Binding a strand edge and a helix face on an AsnC-type protein

The edge of a beta sheet offers backbone hydrogen bonds to any strand that lines up with it, but water can supply those too. At this site on an HTH AsnC-type domain-containing protein, a binder had to pair with such a strand while also covering the greasy side chains of a neighboring helix. All structures and binding effects here were computed, and none has been tested experimentally.

Target sequence: MDKQILVLLSQDSRRSQRALARELGMSAPAVGERIARLERLGVIRGYGVRLDWSAAGYPMTVYLTITAVQGYQQRDLVEELALIPELEGLDIVTGAIDMLARLRVRDHMHLRQLLMDRIWQIEGVQRTETALSLVEIEPKNLVAELLAAPSGEPV

Starting minibinder, 66 residues: MSRRSLIEEAYENGKPVYSITMDKAEKEAEVFVYSEELVEKFRPFIEYFEARGYRVTLEVVSIERQ

The predicted pose of the binder on its target:
Amino acid sequence: MDKQILVLLSQDSRRSQRALARELGMSAPAVGERIARLERLGVIRGYGVRLDWSAAGYPMTVYLTITAVQGYQQRDLVEELALIPELEGLDIVTGAIDMLARLRVRDHMHLRQLLMDRIWQIEGVQRTETALSLVEIEPKNLVAELLAAPSGEPV
Amino acid sequence: MSRRSLIEEAYENGKPVYSITMDKAEKEAEVFVYSEELVEKFRPFIEYFEARGYRVTLEVVSIERQ
């Protein structure tokens, strides 16, 4: 039931609790309580909009690998990187590099300024590798793909 | 669609394609551009790094695609 609620919300989170209840065969108050519980537990992290970033003026997607200075606390580096408005996502990873970042920028001039004036000025950054996205493949609805299937078995 | 044809399409649409590596510990930087037309756009990167004592290389990849 909780997975079914998550799948339906992933398709349209503006659905009313009454509409969700009809699809799930539940009362609207029961749906509301389950959603509230998922929110309290942090399973639902929030609600927002998905944007076409090109239409919003940020058509350039940039991937940045980062190697931290040896001995520099990675939490401090994460905090400094998080102050960068163009940073869409950041992961600390295993392997030869320390972090993977995804940035949304306007154009080449914007990226140049961001690297020279901001990212490369961060003390904890030792090495970066910059790669540009050539095409962004439309992401699928991962909630539906992973949570609609029975546990471990297709139906 | 190949990665090569996507690069060609980007240049035809005026979108620069490049990659940059910077390493403060080694004092090295590499700039890879996929068209000679872009070389002058990247002179500020070269100047930035040279002013800071880096060994800087700029390489043009797939020159035939100008």
């Amino acid at each position: 039931m909780d997975k079914q609620i998550l799948v339906l919300l992933s398709q349209d989170s503006r659905r009313s609790q009454r509409a969700l209840a009809r699809e799930l065969g539940m009362s609207a108050p029961a749906v509301g309580e389950r959603i509230a519980r998922l929110e309290r537990l942090g399973v639902i992290r929030g609600y927002g909009v998905r944007l076409d970033w090109s239409a919003a003026g940020y058509p350039m997607t940039v991937y940045l690998t980062i190697t931290a200075v040896q001995g520099y606390q990675q939490r401090d580096l994460v905090e400094e990187l998080a102050l960068i408005p163009e940073l869409e996502g950041l992961d600390i990873v295993t392997g030869a590099i320390d972090m993977l970042a995804r940035l949304r920028v306007r154009d080449h001039m914007h990226l140049r300024q961001l690297l020279m004036d901001r990212i490369w000025q961060i003390e904890g950054v030792q090495r970066t590798e910059t790669a540009l996205s050539l095409v962004e493949i439309e992401p699928k609805n991962l909630v539906a793909e992973l949570l609609a299937a029975p546990s471990g078995e297709p139906v | 669609m190949s990665r090569r044809s996507l690069i060609e399409e980007a240049y035809e649409n005026g979108k620069p394609v490049y990659s940059i590596t910077m390493d403060k510990a080694e004092k090295e930087a590499e700039v890879f551009v996929y068209s000679e037309e872009l070389v002058e756009k990247f002179r500020p990167f070269i100047e930035y790094f040279e002013a800071r004592g880096y060994r800087v290389t700029l390489e043009v990849v797939s020159i035939e695609r100008q």

Below, residues numbered above 100 belong to the target, and the rest to the binder unless stated. The binder's first strand paired with the target's Thr128 and Thr130, and Lys24, just beyond it, hydrogen-bonded to target backbone. Its second helix lay against Arg112, Met116 and Trp120, while its first helix reached Leu134 and Val135.

The first variant was K15R + V31L + F45Y, and predicted binding improved. Tyr45, in the second helix, kept the old phenylalanine's packing on Arg112, Met116 and Trp120 but gave up His108 and Leu115. Arg15 only grazed Leu134, and Leu31 stayed off the target. Ser19 gained a hydrogen bond to the Thr130 backbone. No single substitution could be credited, and all three were carried forward.

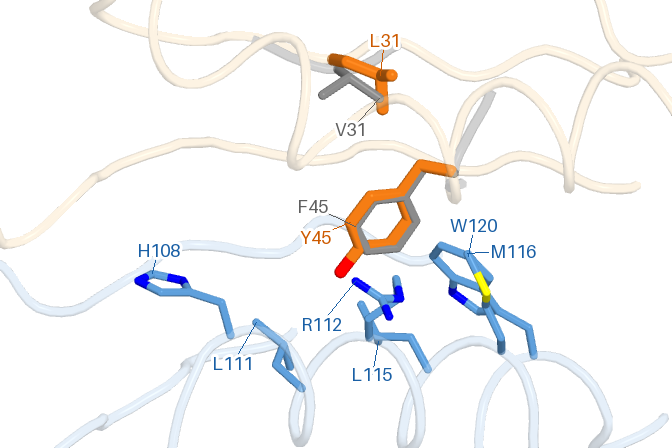
F45Y and V31L near target Arg112, Met116 and Trp120, with old side chains gray, new ones orange and target residues blue. Here and below, any dashes link polar atoms that lie close in one sampled model; the description keeps to bonds found in a majority of the models.

Computed binding for I20Y + P44D + F49M was far weaker. Asp44 formed a salt bridge with Arg112, and Tyr20 added packing on Leu115 and Thr130. Met49 still met Trp120, but Tyr48 lost it and Tyr45 lost Met116. The bulkier strand residue may have nudged the second helix out of place.

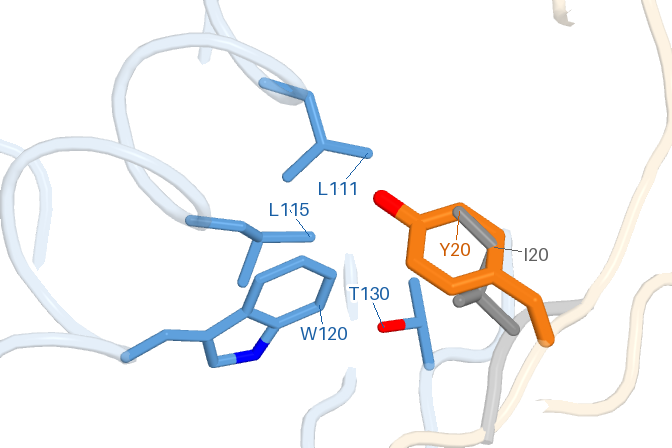
I20Y with target Leu115, Trp120 and Thr130.

Modeling placed R15L + M22I + K24R below the best design so far. Leu15 found the target's Met60, and Ile22 preserved the strand pairing and Trp120 contact. Arg24 kept lysine's hydrogen bonds but no longer packed on Val125, a small change that did not clearly explain the result.

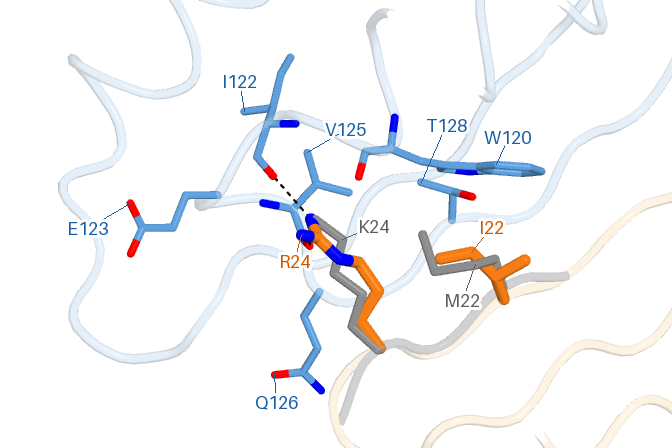
K24R and M22I with target Trp120, Val125 and Thr128.

With I7R + M22Q + K24R, the binder was expected to grip more loosely. Gln22 added hydrogen bonds to Trp120 and Thr128, and Arg24 reached the Glu123 backbone but again lost Val125 packing. Arg7 still touched Leu134, though Leu6 no longer did. Polar groups must shed water to make such bonds, which may have cost more than it returned.

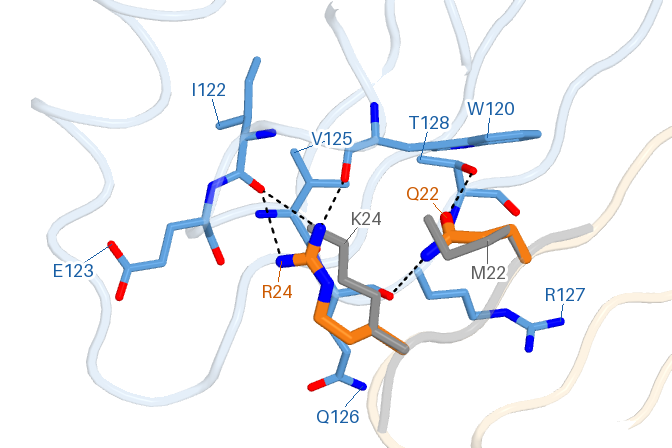
K24R and M22Q with target Trp120, Glu123, Val125 and Thr128.

Under Y18F + M22L + Y45R, the predicted interaction was strongly disfavored. The binder could not be placed reliably, so no new contacts could be read. Arginine at position 45 would have put a positive charge beside Arg112 in place of a ring, a plausible but unproven cause.

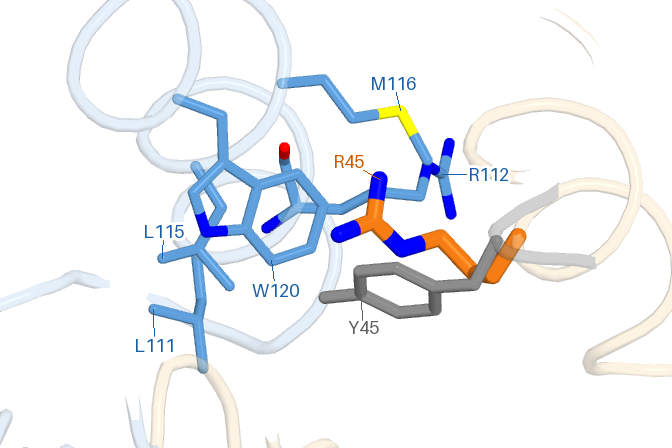
Y45R, laid onto the earlier design's pose, with target Arg112, Met116 and Trp120.

Predicted affinity after Y18F + D23N + Y48V stood far below that of the best design so far. Phe18 packed as tyrosine had but lacked the hydroxyl to bond with His108. Asn23 traded the Arg127 salt bridge for a hydrogen bond to Gln126, and the short Val48 reached neither Trp120 nor Gln121. Any of these losses could have contributed.

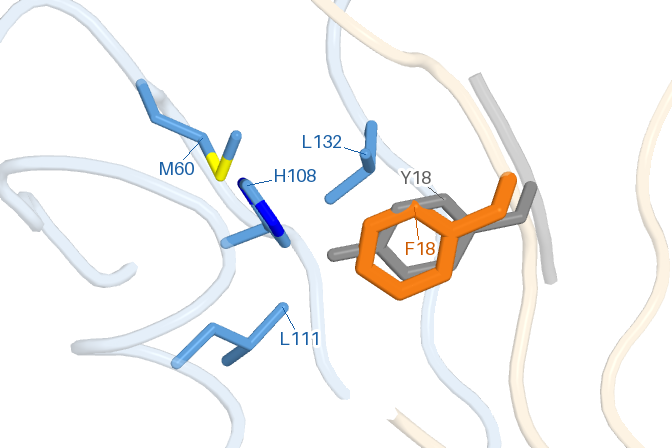
Y18F with target His108, Leu111 and Leu132.

Next came I20L + P44Y + F49L, and modeled binding worsened. Both leucines still touched Trp120, and Tyr44 covered Met116 as well as Arg112, while Tyr18 lost Leu111. Leucine suits a strand less well than isoleucine and lacks phenylalanine's flat face, so similar contacts may have hidden a poorer fit.

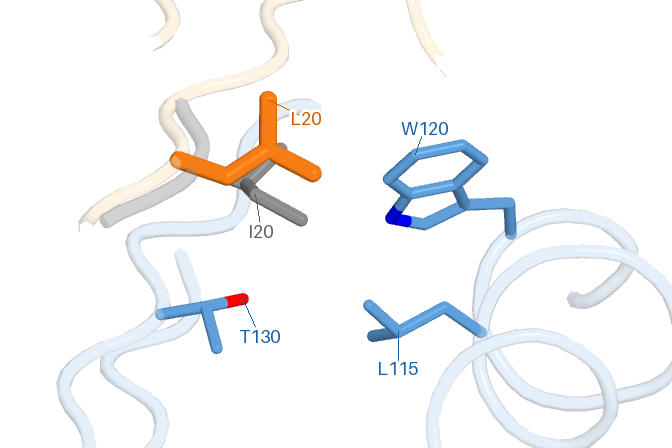
I20L with target Leu115, Trp120 and Thr130.

The calculation for L6K + A10E + F49M gave much weaker binding. Lys6 abandoned Leu134, as did Val17, and Glu10 made no lasting contact. Met49 and Tyr48 both came off Trp120. Hydrophobic cover thus thinned at both ends of the interface, probably explaining the drop.

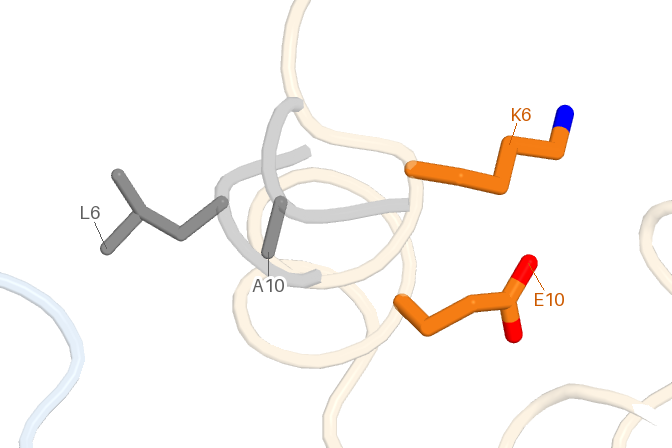
L6K and A10E, with the old binder laid onto the new pose and no target residue close enough to draw.

I7Q + P16E + M22L was predicted to rank below the best design so far. Leu22 retained methionine's contacts, and Glu16 replaced proline's packing on His108 with a hydrogen bond involving backbone. Gln7 and Leu6 both lost Leu134, suggesting that this patch preferred a nonpolar partner.

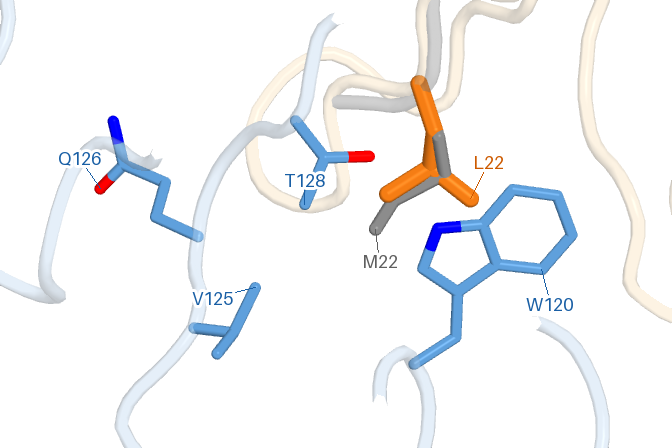
M22L with target Trp120, Gln126 and Thr128.

Once Y45I + Y48V + F49W was made, the modeled grip was far looser. Ile45 and Trp49 touched the same residues as their predecessors, but Val48 lost Trp120 and Gln121, and Pro44 lost Arg112. Isoleucine and valine offer less surface than tyrosine and favor helices less, and the larger Trp49 apparently did not compensate.

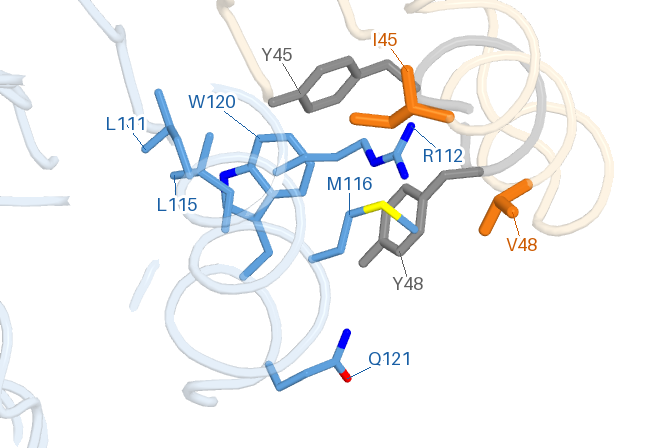
Y45I and Y48V with target Arg112, Met116, Trp120 and Gln121.

For Y18K + K24H + Y48F, the computed interaction was much less favorable. Lys18 left the patch formed by His108, Leu111 and Leu132. His24 kept its backbone pairing with Gln126 but lost lysine's bonds to the backbone of Trp120, Ile122 and Val125, where an ammonium group can serve several carbonyls at once. Phe48 kept its packing but had no hydroxyl for Gln121.

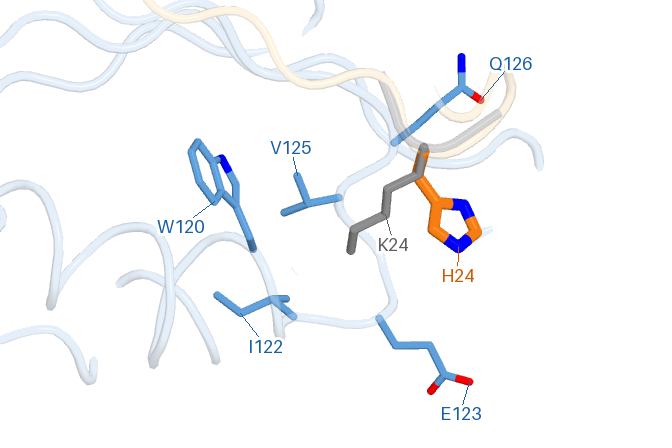
K24H with target Trp120, Ile122, Val125 and Gln126.

Expected affinity after Y11L + A25E + E30K rose above that of the best design so far. Ala25, in the loop after the first strand, had only packed on Gln126, whereas Glu25 also hydrogen-bonded to it, a carboxylate being a good partner for an amide. Leu11 and Lys30 lay off the interface, though indirect effects remained possible. All three were carried forward.

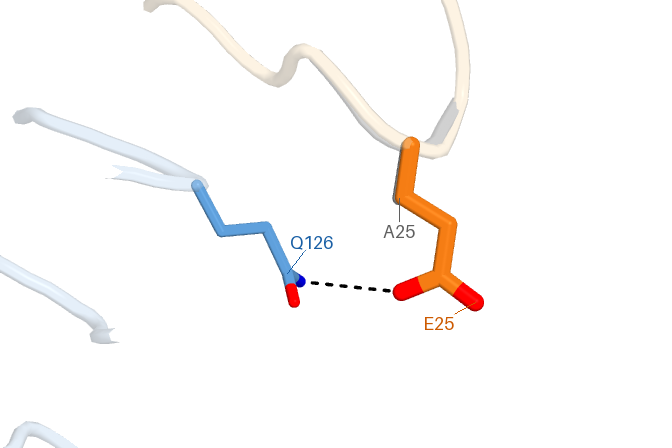
A25E with target Gln126.

With R15K + E25R + F49L, predicted binding worsened. Arg25 packed on Gln126 without the hydrogen bond, consistent with glutamate having helped there. However, Lys15 also lost arginine's light touch on Ser133 and Leu134, and Leu49 met Trp120 without a ring, so the cause was not isolated.

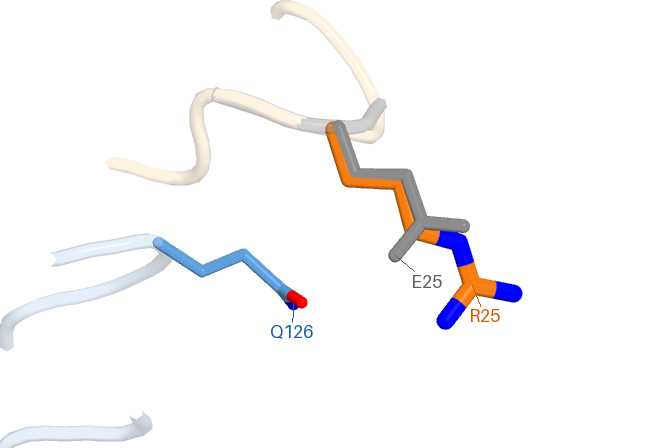
E25R with target Gln126.

Computed binding for R4E + S19V + P44E was essentially unaltered, and the substitutions were not kept. Glu44 added a salt bridge to Arg112, Val19 exchanged serine's bond to Thr130 for packing on Glu129, and Glu4 stayed clear of the target. Gains and losses may have canceled, or the salt bridge may have been worth little in water.

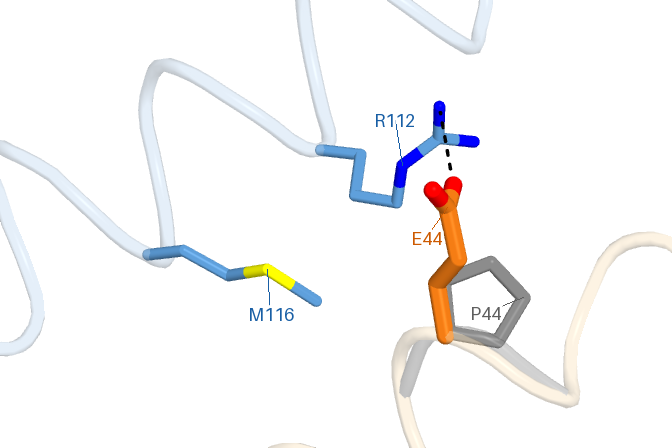
P44E with target Arg112 and Met116.

Modeling put I7R + I20T + F49R far below the best design so far, and gave no trustworthy arrangement of the complex. Ile7 had covered Leu134, while Ile20 and Phe49 had packed on Trp120. Making all three polar or charged probably removed too much hydrophobic surface.

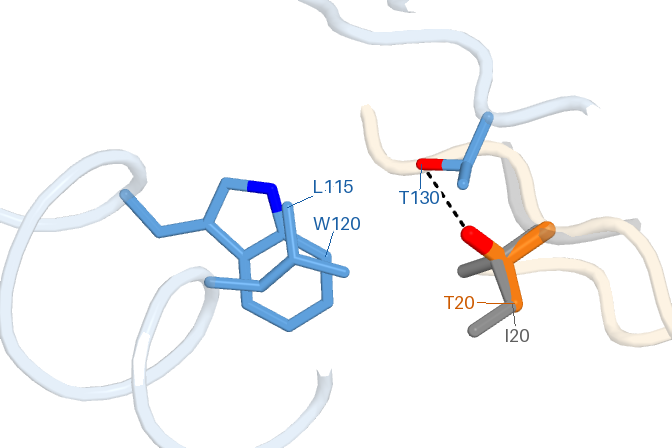
I20T with target Leu115, Trp120 and Thr130.

After E12K + P16A + F42M, the binder was expected to hold on about as tightly, and the best design so far stayed in place. Ala16 packed on His108 as proline had, suggesting that a small nonpolar group sufficed in this loop. Positions 12 and 42 had no steady contact before or after.

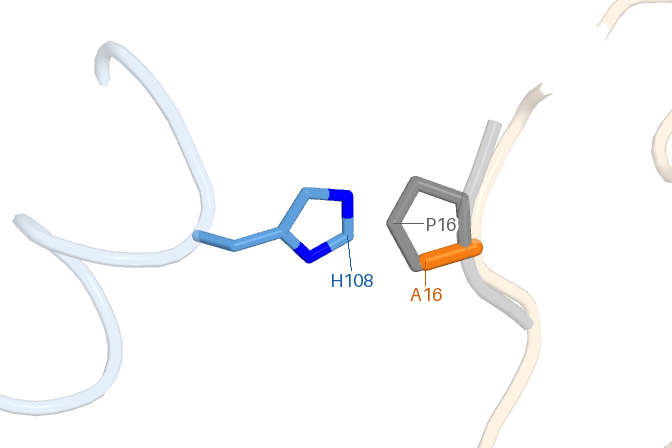
P16A with target His108.

Under L6I + I7V + K41Y, the modeled interaction was disfavored. Ile6 retained Leu134 and Val135, but the shorter Val7 only brushed Leu134. Tyr41 packed on His108, where lysine had merely grazed Arg112. Thinner cover on Leu134, or poorer helix formers at positions 6 and 7, may have outweighed that gain.

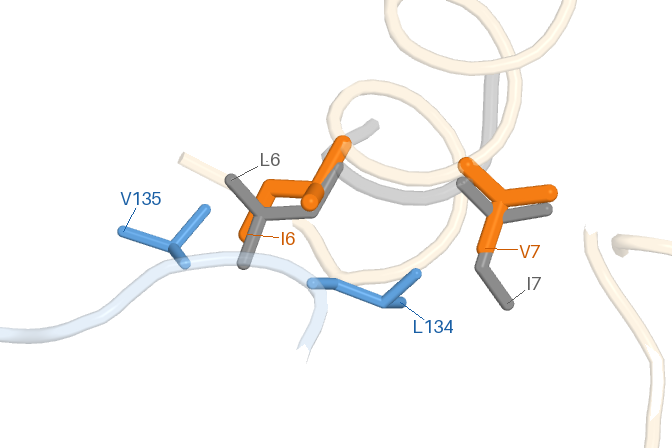
L6I and I7V with target Leu134 and Val135.

Predicted affinity after R4E + P16A + F42M stood about level with the best design so far, which was retained. Ala16 again packed on His108, and Glu4 and Met42 stayed off the target. Leu6 lost Leu134 at no evident cost, so that contact alone seemed dispensable.

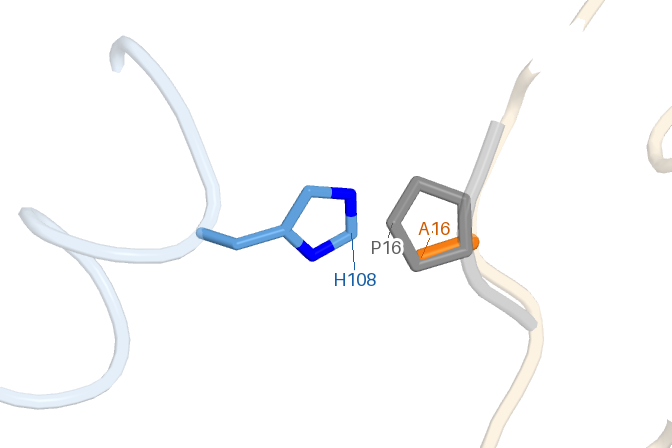
P16A beside target His108.

For P16I + K24P + E59R, computed binding worsened sharply. Ile16 kept His108 and Arg59 made no contact, but Pro24 lost all of lysine's hydrogen bonds, and Glu25 stopped packing on Gln126. Proline has neither an ammonium group nor a backbone NH to donate, making it the likeliest cause.

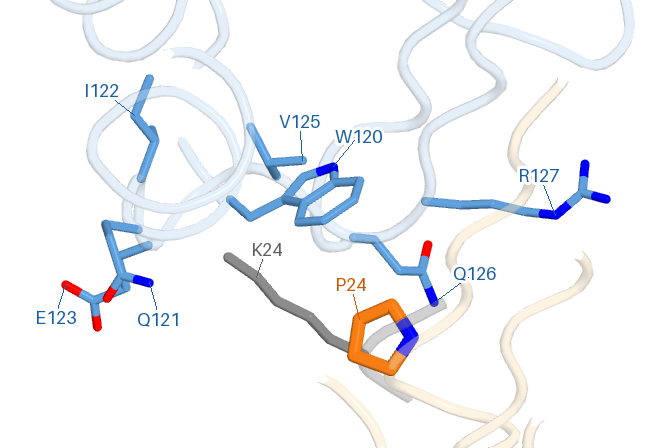
K24P with target Trp120, Ile122, Val125 and Gln126.

The best design overall combined K15R + V31L + F45Y with Y11L + A25E + E30K. It was predicted to bind better than the start, with a confidently modeled interface.

Final sequence: MSRRSLIEEALENGRPVYSITMDKEEKEAKLFVYSEELVEKFRPYIEYFEARGYRVTLEVVSIERQ

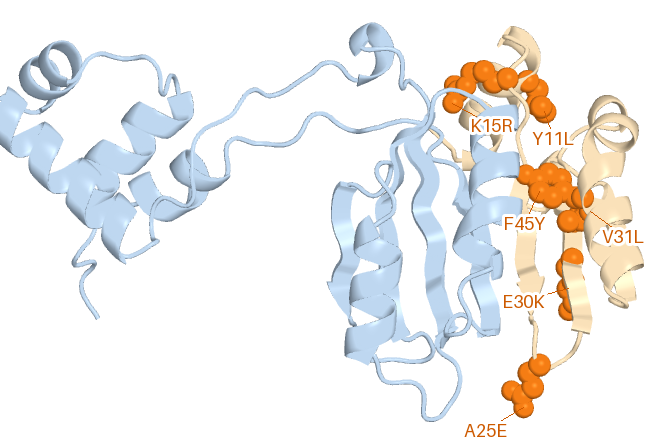
The final complex, with the target pale blue, the binder pale orange and side chains that differ from the start as orange spheres.

Because substitutions always came in groups, the lessons for single positions are inferences. The predictions favored a strand paired with the target's Thr128 and Thr130, with Ile20 and Met22 against Trp120. They favored aromatic residues on the second helix: Tyr45 over Arg112, Met116 and Trp120, Tyr48 reaching Gln121, and Phe49 on Trp120. Along the strand and its loop, they favored Tyr18 on His108, Leu111 and Leu132, Asp23 opposite Arg127, Lys24 against the target backbone and Glu25 beside Gln126. Nonpolar Leu6 and Ile7 suited the patch at Leu134 and Val135.

Positions 4, 12 and 42 appeared tolerant, as did alanine at 16 and glutamate at 44. The predictions argued against replacing Lys24, trading the interface rings for short or charged side chains, and putting polar groups against Trp120 or Leu134. Extra hydrogen bonds or salt bridges did not rescue the variants that gave up such packing.